User: My target is a bacterial ABM domain-containing protein, and my binder is a nanobody.

Target sequence: MAVKIIIVRRVPREKEEDLRPLLLKMRALANTCPGYISGETLINYDDPEERLVISSWRALENWQDWVEDPRRRELQSQVDALLGSETLYSIYYNG

Starting nanobody: EVQLVESGGGLVKPGGSLRLSCAASGRTDSIGTMAWFRQAPGKEREFVSAIGSGGSTYYADSVKGRFTISRDNAKNSLYLQMNSLRAEDTAVYYCAALFVGYLNFSDYTFRYWGQGTLVTVSS

Backbone model:
């Protein structure tokens, strides 16, 4: 069963330039992994520092394998350090 | 890549206390969140408590104020101190582990599980 992973981030304007290459690398890596479908980054219309990421996978197990990928974990560690907070995730499926 | 082994279950009277332990081995440097779940006979497995690598703790409403979760990162061990036990706490208790943080704690988000330890609260 396909899943959608939801991430809500606050990205201060001064950190956007440094964050962009990390997130681009992360999506490029994810795109090489089994079960990856797509990724979208949305910006809150009323609050441009608020970002919503939707990451789609063919199965929960595919997402979990990606979570444990050492290359993802290294990039995610740099993202969290840059933003000063741990990234938190939510798992959804089509209703 | 992560193995979890629970211990400390047993028979205890209502109002009593029990301390559960969970030893983690394998790829333990990657564990971000550890948690306790429980499953009573005829019920679905339910969240009890979780602790993040940074020490943030979370409790189900039914155990808040009675149970205390802790972890010893040097020993790769998770603990659950259970006080003021009630008959409703009777269940098999499971240790579980995750590599990332989620906004909610459902059993389907946890990939690594122990085999469980039985806690029976009975007169």
């Amino acid at each position: 069963m396909a899943v959608k992973i939801i991430i809500v981030r606050r990205v201060p304007r001064e950190k956007e330039e440094d964050l962009r290459p990390l997130l681009l690398k992360m999506r490029a890596l994810a795109n090489t992994c089994p079960g990856y479908i797509s990724g979208e980054t949305l910006i809150n219309y009323d609050d441009p520092e608020e970002r919503l990421v939707i990451s789609s996978w063919r199965a929960l197990e595919n997402w979990q394998d990606w979570v444990e990928d050492p290359r993802r974990r290294e990039l995610q560690s740099q993202v969290d350090a840059l933003l000063g907070s741990e990234t938190l995730y939510s798992i959804y499926y089509n209703g | 890549e992560v193995q979890l082994v629970e211990s400390g279950g047993g028979l205890v009277k209502p109002g009593g206390s029990l301390r559960l332990s969970c030893a983690a081995s394998g790829r333990t440097d990657s564990i971000g969140t550890m948690a306790w779940f429980r499953q009573a006979p005829g019920k679905e497995r339910e969240f009890v408590s979780a602790i993040g690598s940074g020490g943030s703790t979370y409790y189900a409403d039914s155990v808040k104020g009675r149970f205390t979760i802790s972890r010893d990162n040097a020993k790769n061990s998770l603990y659950l101190q259970m006080n003021s036990l009630r008959a409703e706490d009777t269940a098999v208790y499971y240790c579980a582990a995750l590599f990332v943080g989620y906004l909610n704690f459902s059993d389907y988000t946890f990939r690594y599980w122990g085999q469980g330890t039985l806690v029976t609260v009975s007169s």

What site does the nanobody face?

Model: It faces a helical surface that includes target residues L60 to R73, a strand from L88 to I91, and the loop leading into that strand. Most of the contact comes from CDR3. Numbering is sequential along each chain and follows no antibody scheme. All structures and binding effects here are computed, not measured.

User: What happens with F99W, G101K and Y108F together?

Model: All three are in CDR3. F99 rests against target E68, G101 shares a backbone hydrogen bond with target Y89, and Y108 lies on target L60 and I91. Predicted binding is reduced, so the starting design stays as the baseline. The mutant cannot be placed reliably on the target, and no single swap can be blamed.

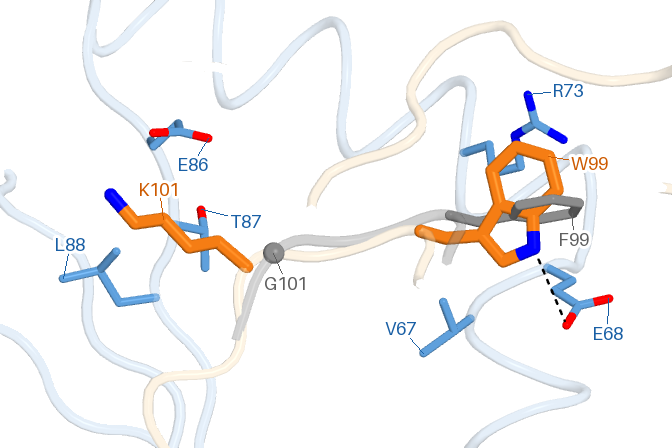
G101K and F99W near target V67, E68, R73, E86 and L88, with old side chains gray, new ones orange and target residues blue. In every panel, a dashed line is a polar contact in that particular model; only those that persist from model to model count as bonds in the text.

User: And F99I, Y108W and Y112R?

Model: Besides the same contacts at F99 and Y108, this involves CDR3's Y112, which touches target E68 and hydrogen-bonds to it. Computed binding goes down, and the baseline stands. Again there is no dependable model of the complex to explain why.

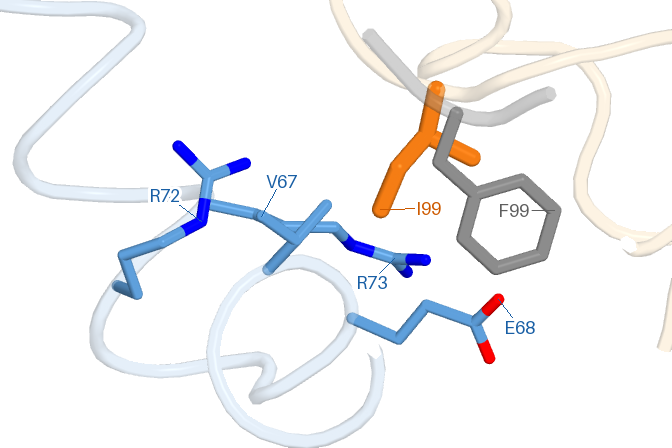
F99I beside target V67, E68, R72 and R73.

User: What about G101S, Y102S and L103G?

Model: G101 and L103 both pair with the backbone of target Y89, and L103 leans on target L88. Between them, Y102 hydrogen-bonds to target W63 and covers Y89 and I91. Predicted binding is essentially unchanged, so the swaps are not kept.

The backbone pairing survives. S102 only grazes the strand and G103 gives up L88, but S101 reaches target L88 and E86. Binder S53, V100 and N104 also gain contacts, so gains may offset losses.

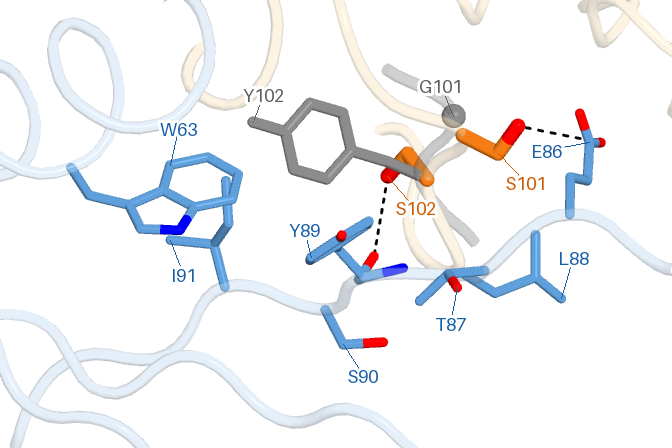
G101S and Y102S with target W63 and the stretch from E86 to I91.

User: What does Y102L do alone?

Model: It replaces the tyrosine that touches target W63, Y89 and I91. Computed binding goes up, and this mutant becomes the baseline. L102 keeps only the I91 contact, while binder L98 and V100 settle against target W63 and binder S53 hydrogen-bonds to target E86. A smaller hydrophobic residue may let its neighbours sit closer.

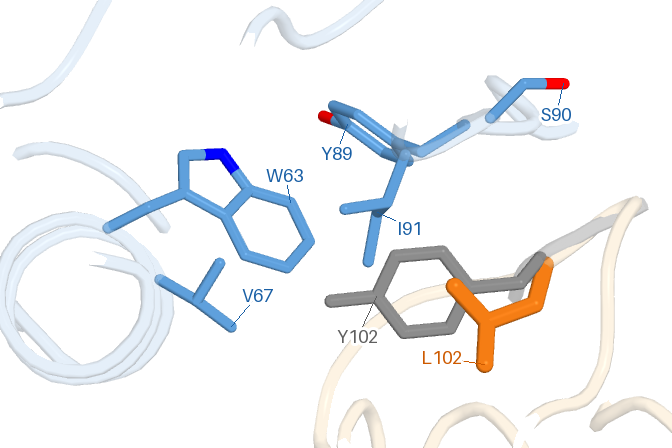
Y102L among target W63, V67, Y89 and I91.

User: How does R27G fare?

Model: In the baseline, R27 of CDR1 forms a salt bridge with target E68. Computed binding holds about level, and R27 stays. Glycine makes no lasting contact, which suggests that the bridge contributes little, as is common for charge pairs exposed to water.

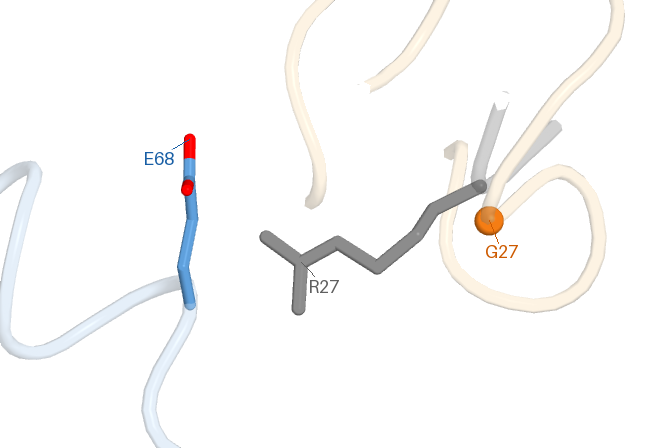
R27G and target E68.

User: And T109F?

Model: T109, in CDR3, touches target I91 and hydrogen-bonds through its backbone to target Q64. The mutant is predicted to bind far more tightly and takes over as the baseline.

F109 retains both contacts and also reaches target L60. The ring probably covers a hydrophobic patch between helix and strand that threonine is too small to span. Elsewhere, the backbones of binder G54 and Y108 gain bonds to target E86 and Q64 respectively, and binder F99 meets target R73.

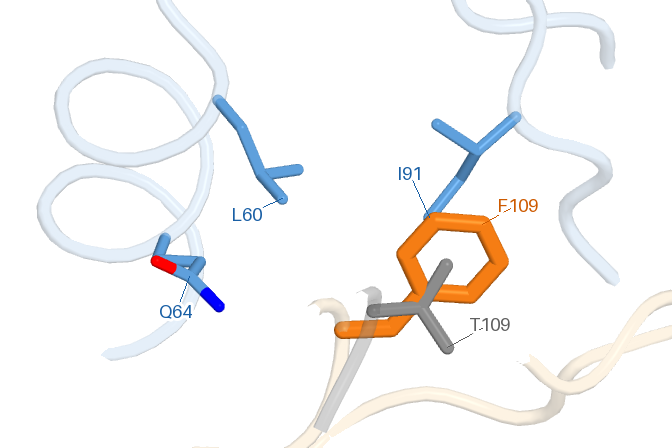
T109F with target L60, Q64 and I91.

User: What about L103F?

Model: L103 sits against target L88 while its backbone pairs with target Y89. Predicted binding is sharply reduced, so leucine stays. F103 makes the same contacts, which leaves the loss unexplained. A rigid ring may simply fit less well beside the paired backbones.

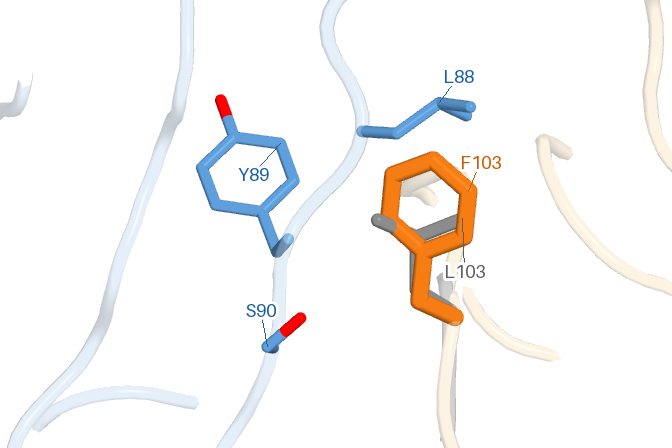
L103F against target L88, Y89 and S90.

User: What follows from N104G?

Model: N104, the next CDR3 residue, lies along target S90 and I91 and hydrogen-bonds to the I91 backbone. Computed binding goes down steeply, and the baseline is retained. Glycine has no stable hold on the target, although binder Y108 picks up target L60. The asparagine probably fastens this end of the strand pairing, and glycine may also loosen the loop.

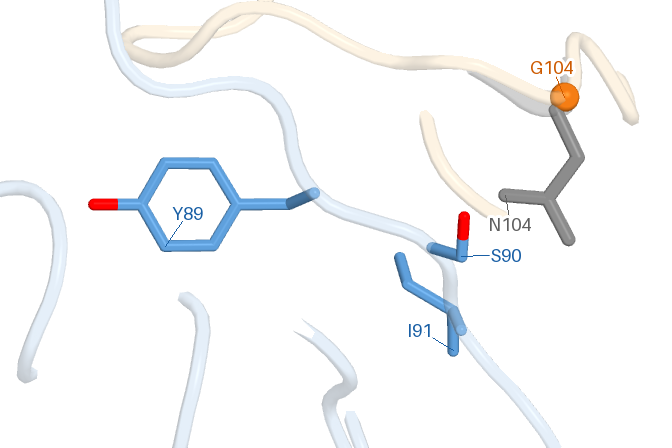
N104G beside target Y89, S90 and I91.

User: And G101N?

Model: G101 offers only its backbone bond to target Y89. Predicted binding is improved, and the swap joins the baseline. N101 preserves that bond and adds contact with target L88, while binder R27 comes against target R73. These gains seem to outweigh two losses: binder D29's salt bridge to target R73 and binder S53's bond to target E86.

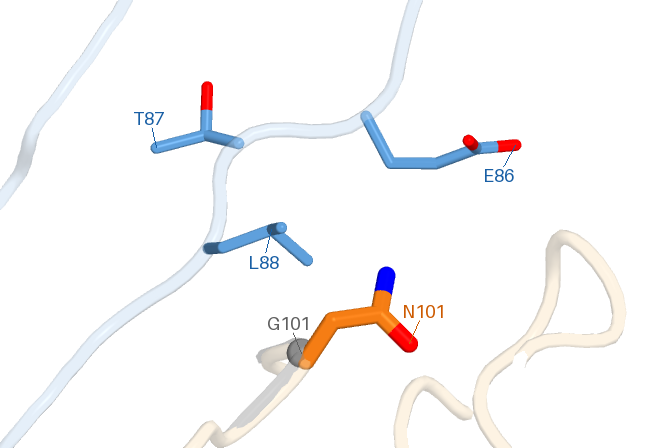
G101N near target E86, T87 and L88.

User: What does N104G do on this baseline?

Model: Here N104 touches target S90 and still bonds to the backbone of target I91. The mutant is predicted to bind more weakly, so N104 remains. G104 merely brushes target Y89. A loss in both backgrounds supports a role for the asparagine side chain.

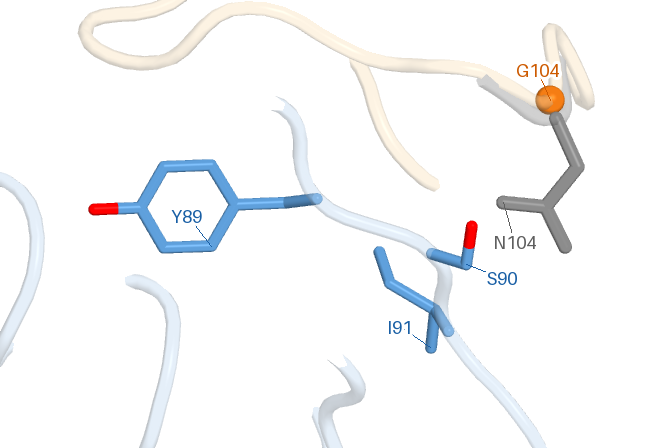
N104G with target Y89, S90 and I91.

User: How about F99E, N101V and R111N?

Model: F99 lies against target E68 and R73, and N101 contacts target L88 and Y89. R111, also in CDR3, rests on target Q64 and forms a salt bridge with target D65. Computed binding goes down, and none of the swaps is carried forward.

E99 gains salt bridges to target R72 and R73 but sits near the negative E68. V101 keeps the strand contacts. N111 hydrogen-bonds to target Q64 and E68 but loses the D65 bridge, and binder S30 loses its bond to R73. Repulsion and lost bonds could both contribute, but the swaps cannot be separated.

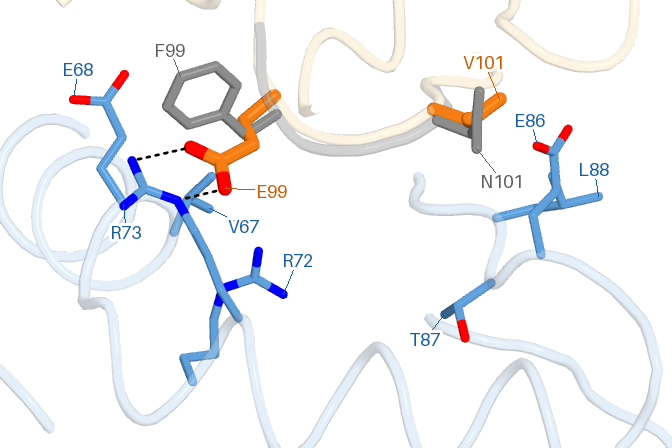
F99E and N101V with target E68, R72, R73, E86 and L88.

User: What happens with F109N?

Model: F109 spans target L60 and I91, its backbone bonded to target Q64. With asparagine, predicted binding is reduced, so the baseline keeps F109. N109 holds on to Q64 and I91 but misses L60, and several contacts shift elsewhere. Threonine also misses L60, which points to the value of a large hydrophobic group here.

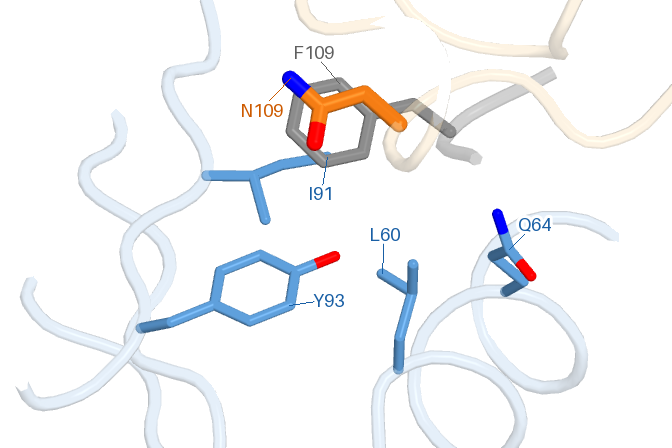
F109N among target L60, Q64, I91 and Y93.

User: And L103Y?

Model: L103 still meets target L88 and pairs with the backbone of target Y89. This mutant is predicted to bind much more weakly and is set aside. Y103 keeps the backbone bond but loses L88. Since phenylalanine fares badly even while touching L88, aromatic bulk or shape is the likelier shared problem.

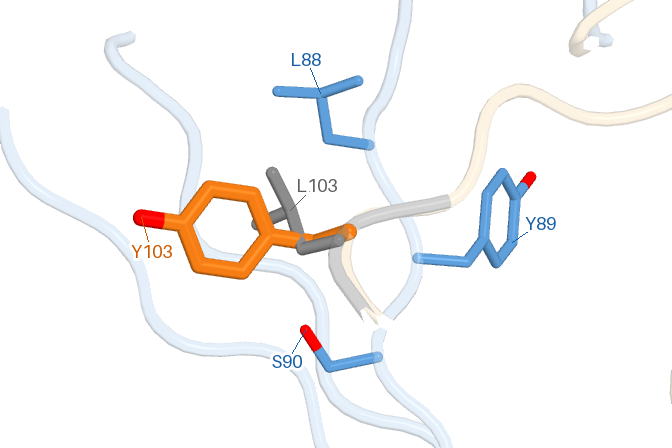
L103Y beside target L88, Y89 and S90.

User: What about N104Y?

Model: N104 contacts target S90 and bonds to the backbone of target I91. Computed binding goes down by a wide margin, leaving the baseline as it is. Y104 still touches S90, and binder Y108 gains target L60, but the I91 bond is gone. Both glycine and tyrosine lose it, so that hydrogen bond probably matters more than filling the space.

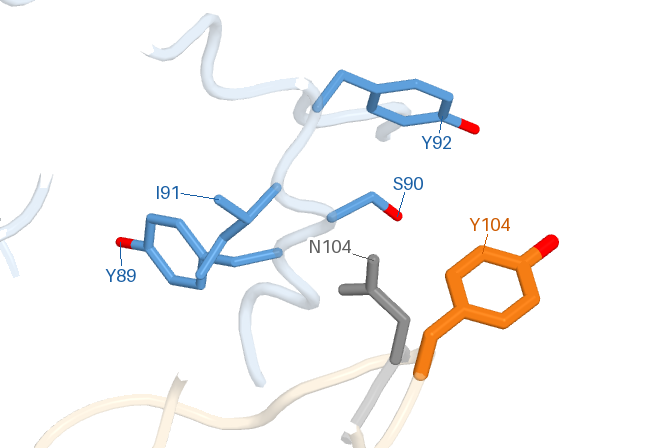
N104Y along target Y89 to Y92.

User: What do G54R, L98I and Y108E do together?

Model: G54, in CDR2, only skims target E86. In CDR3, L98 has no persistent contact in this baseline, and Y108 bonds through its backbone to target Q64. Predicted binding is improved, and all three swaps enter the baseline.

R54 lies along target S85 and E86, hydrogen-bonding to the backbone of target G84 and, through its own backbone, to E86. I98 meets target W63, and E108 keeps the Q64 bond. Binder R111 gains a bond to the backbone of target E61, while binder R27 stops leaning on target R73. Engaging the target loop and covering W63 could both help, but no mutant isolates either.

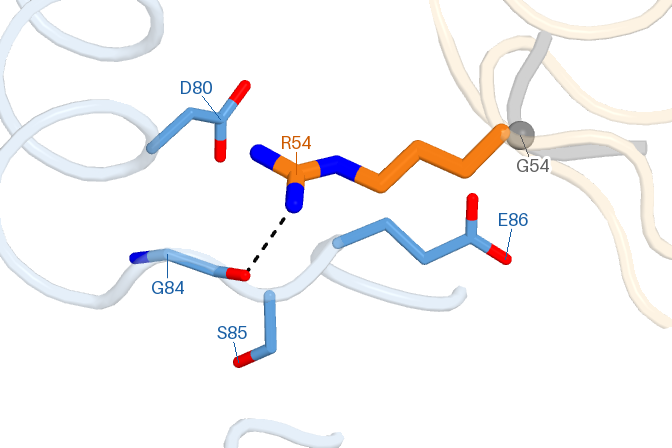
G54R near target D80, G84, S85 and E86.

User: And V100A?

Model: V100, in CDR3, nestles among target W63, V67 and Y89. Predicted binding is about unchanged, so valine stays. Alanine touches the same residues. Binder S53 and N101 gain contact with target E86, and binder R111 gains a salt bridge to target E68. A smaller nonpolar side chain appears to be enough.

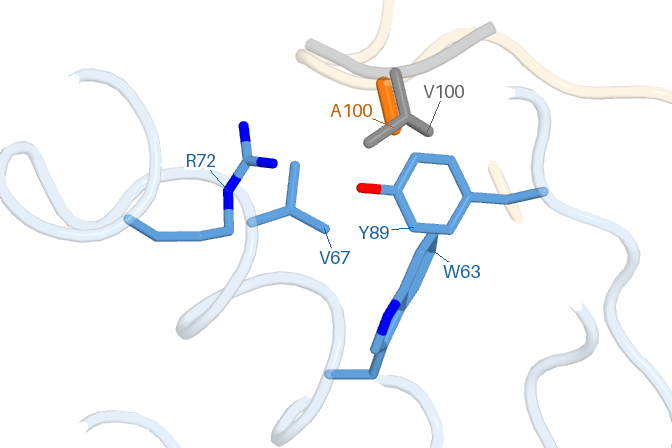
V100A among target W63, V67, R72 and Y89.

User: Which design comes out best overall?

Model: The current baseline, which carries G54R, L98I, G101N, Y102L, Y108E and T109F. It is predicted to bind far more tightly than the start, and its interface is modelled with confidence.

Its sequence: EVQLVESGGGLVKPGGSLRLSCAASGRTDSIGTMAWFRQAPGKEREFVSAIGSRGSTYYADSVKGRFTISRDNAKNSLYLQMNSLRAEDTAVYYCAAIFVNLLNFSDEFFRYWGQGTLVTVSS

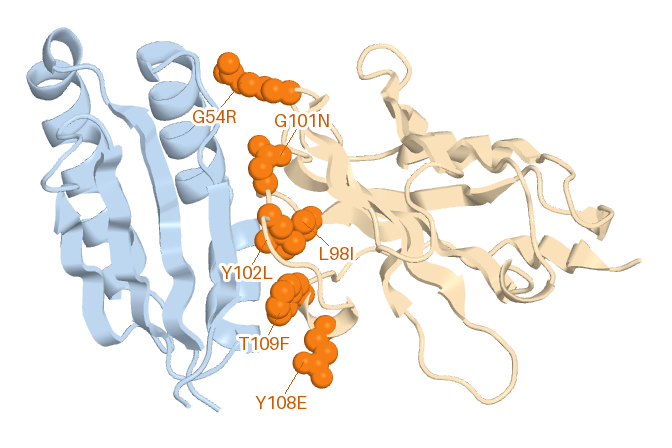
The whole final complex, with the target pale blue, the binder pale orange and side chains that differ from the start as orange spheres.

User: So what does this target want from a binder?

Model: The predictions favor a CDR3 that pairs with the backbone of target Y89 through binder positions 101 and 103. Along that stretch they prefer asparagine to glycine at 101 and leucine to tyrosine at 102, with leucine at 103 against target L88 and asparagine at 104 to bond to the target I91 backbone.

They also favor a large hydrophobic side chain at binder 109, spanning target L60 and I91, and aliphatic ones at 98 and 100 against target W63. Binder F99, R111 and Y112 line the helical surface and R54 reaches the target loop, though these positions, like 98, are changed only in combinations. Binder 27 tolerates glycine, and 100 tolerates alanine.

For predicted binding, the things to avoid are aromatic rings at 103, losing the hydrogen bond from 104, and a small polar residue at 109.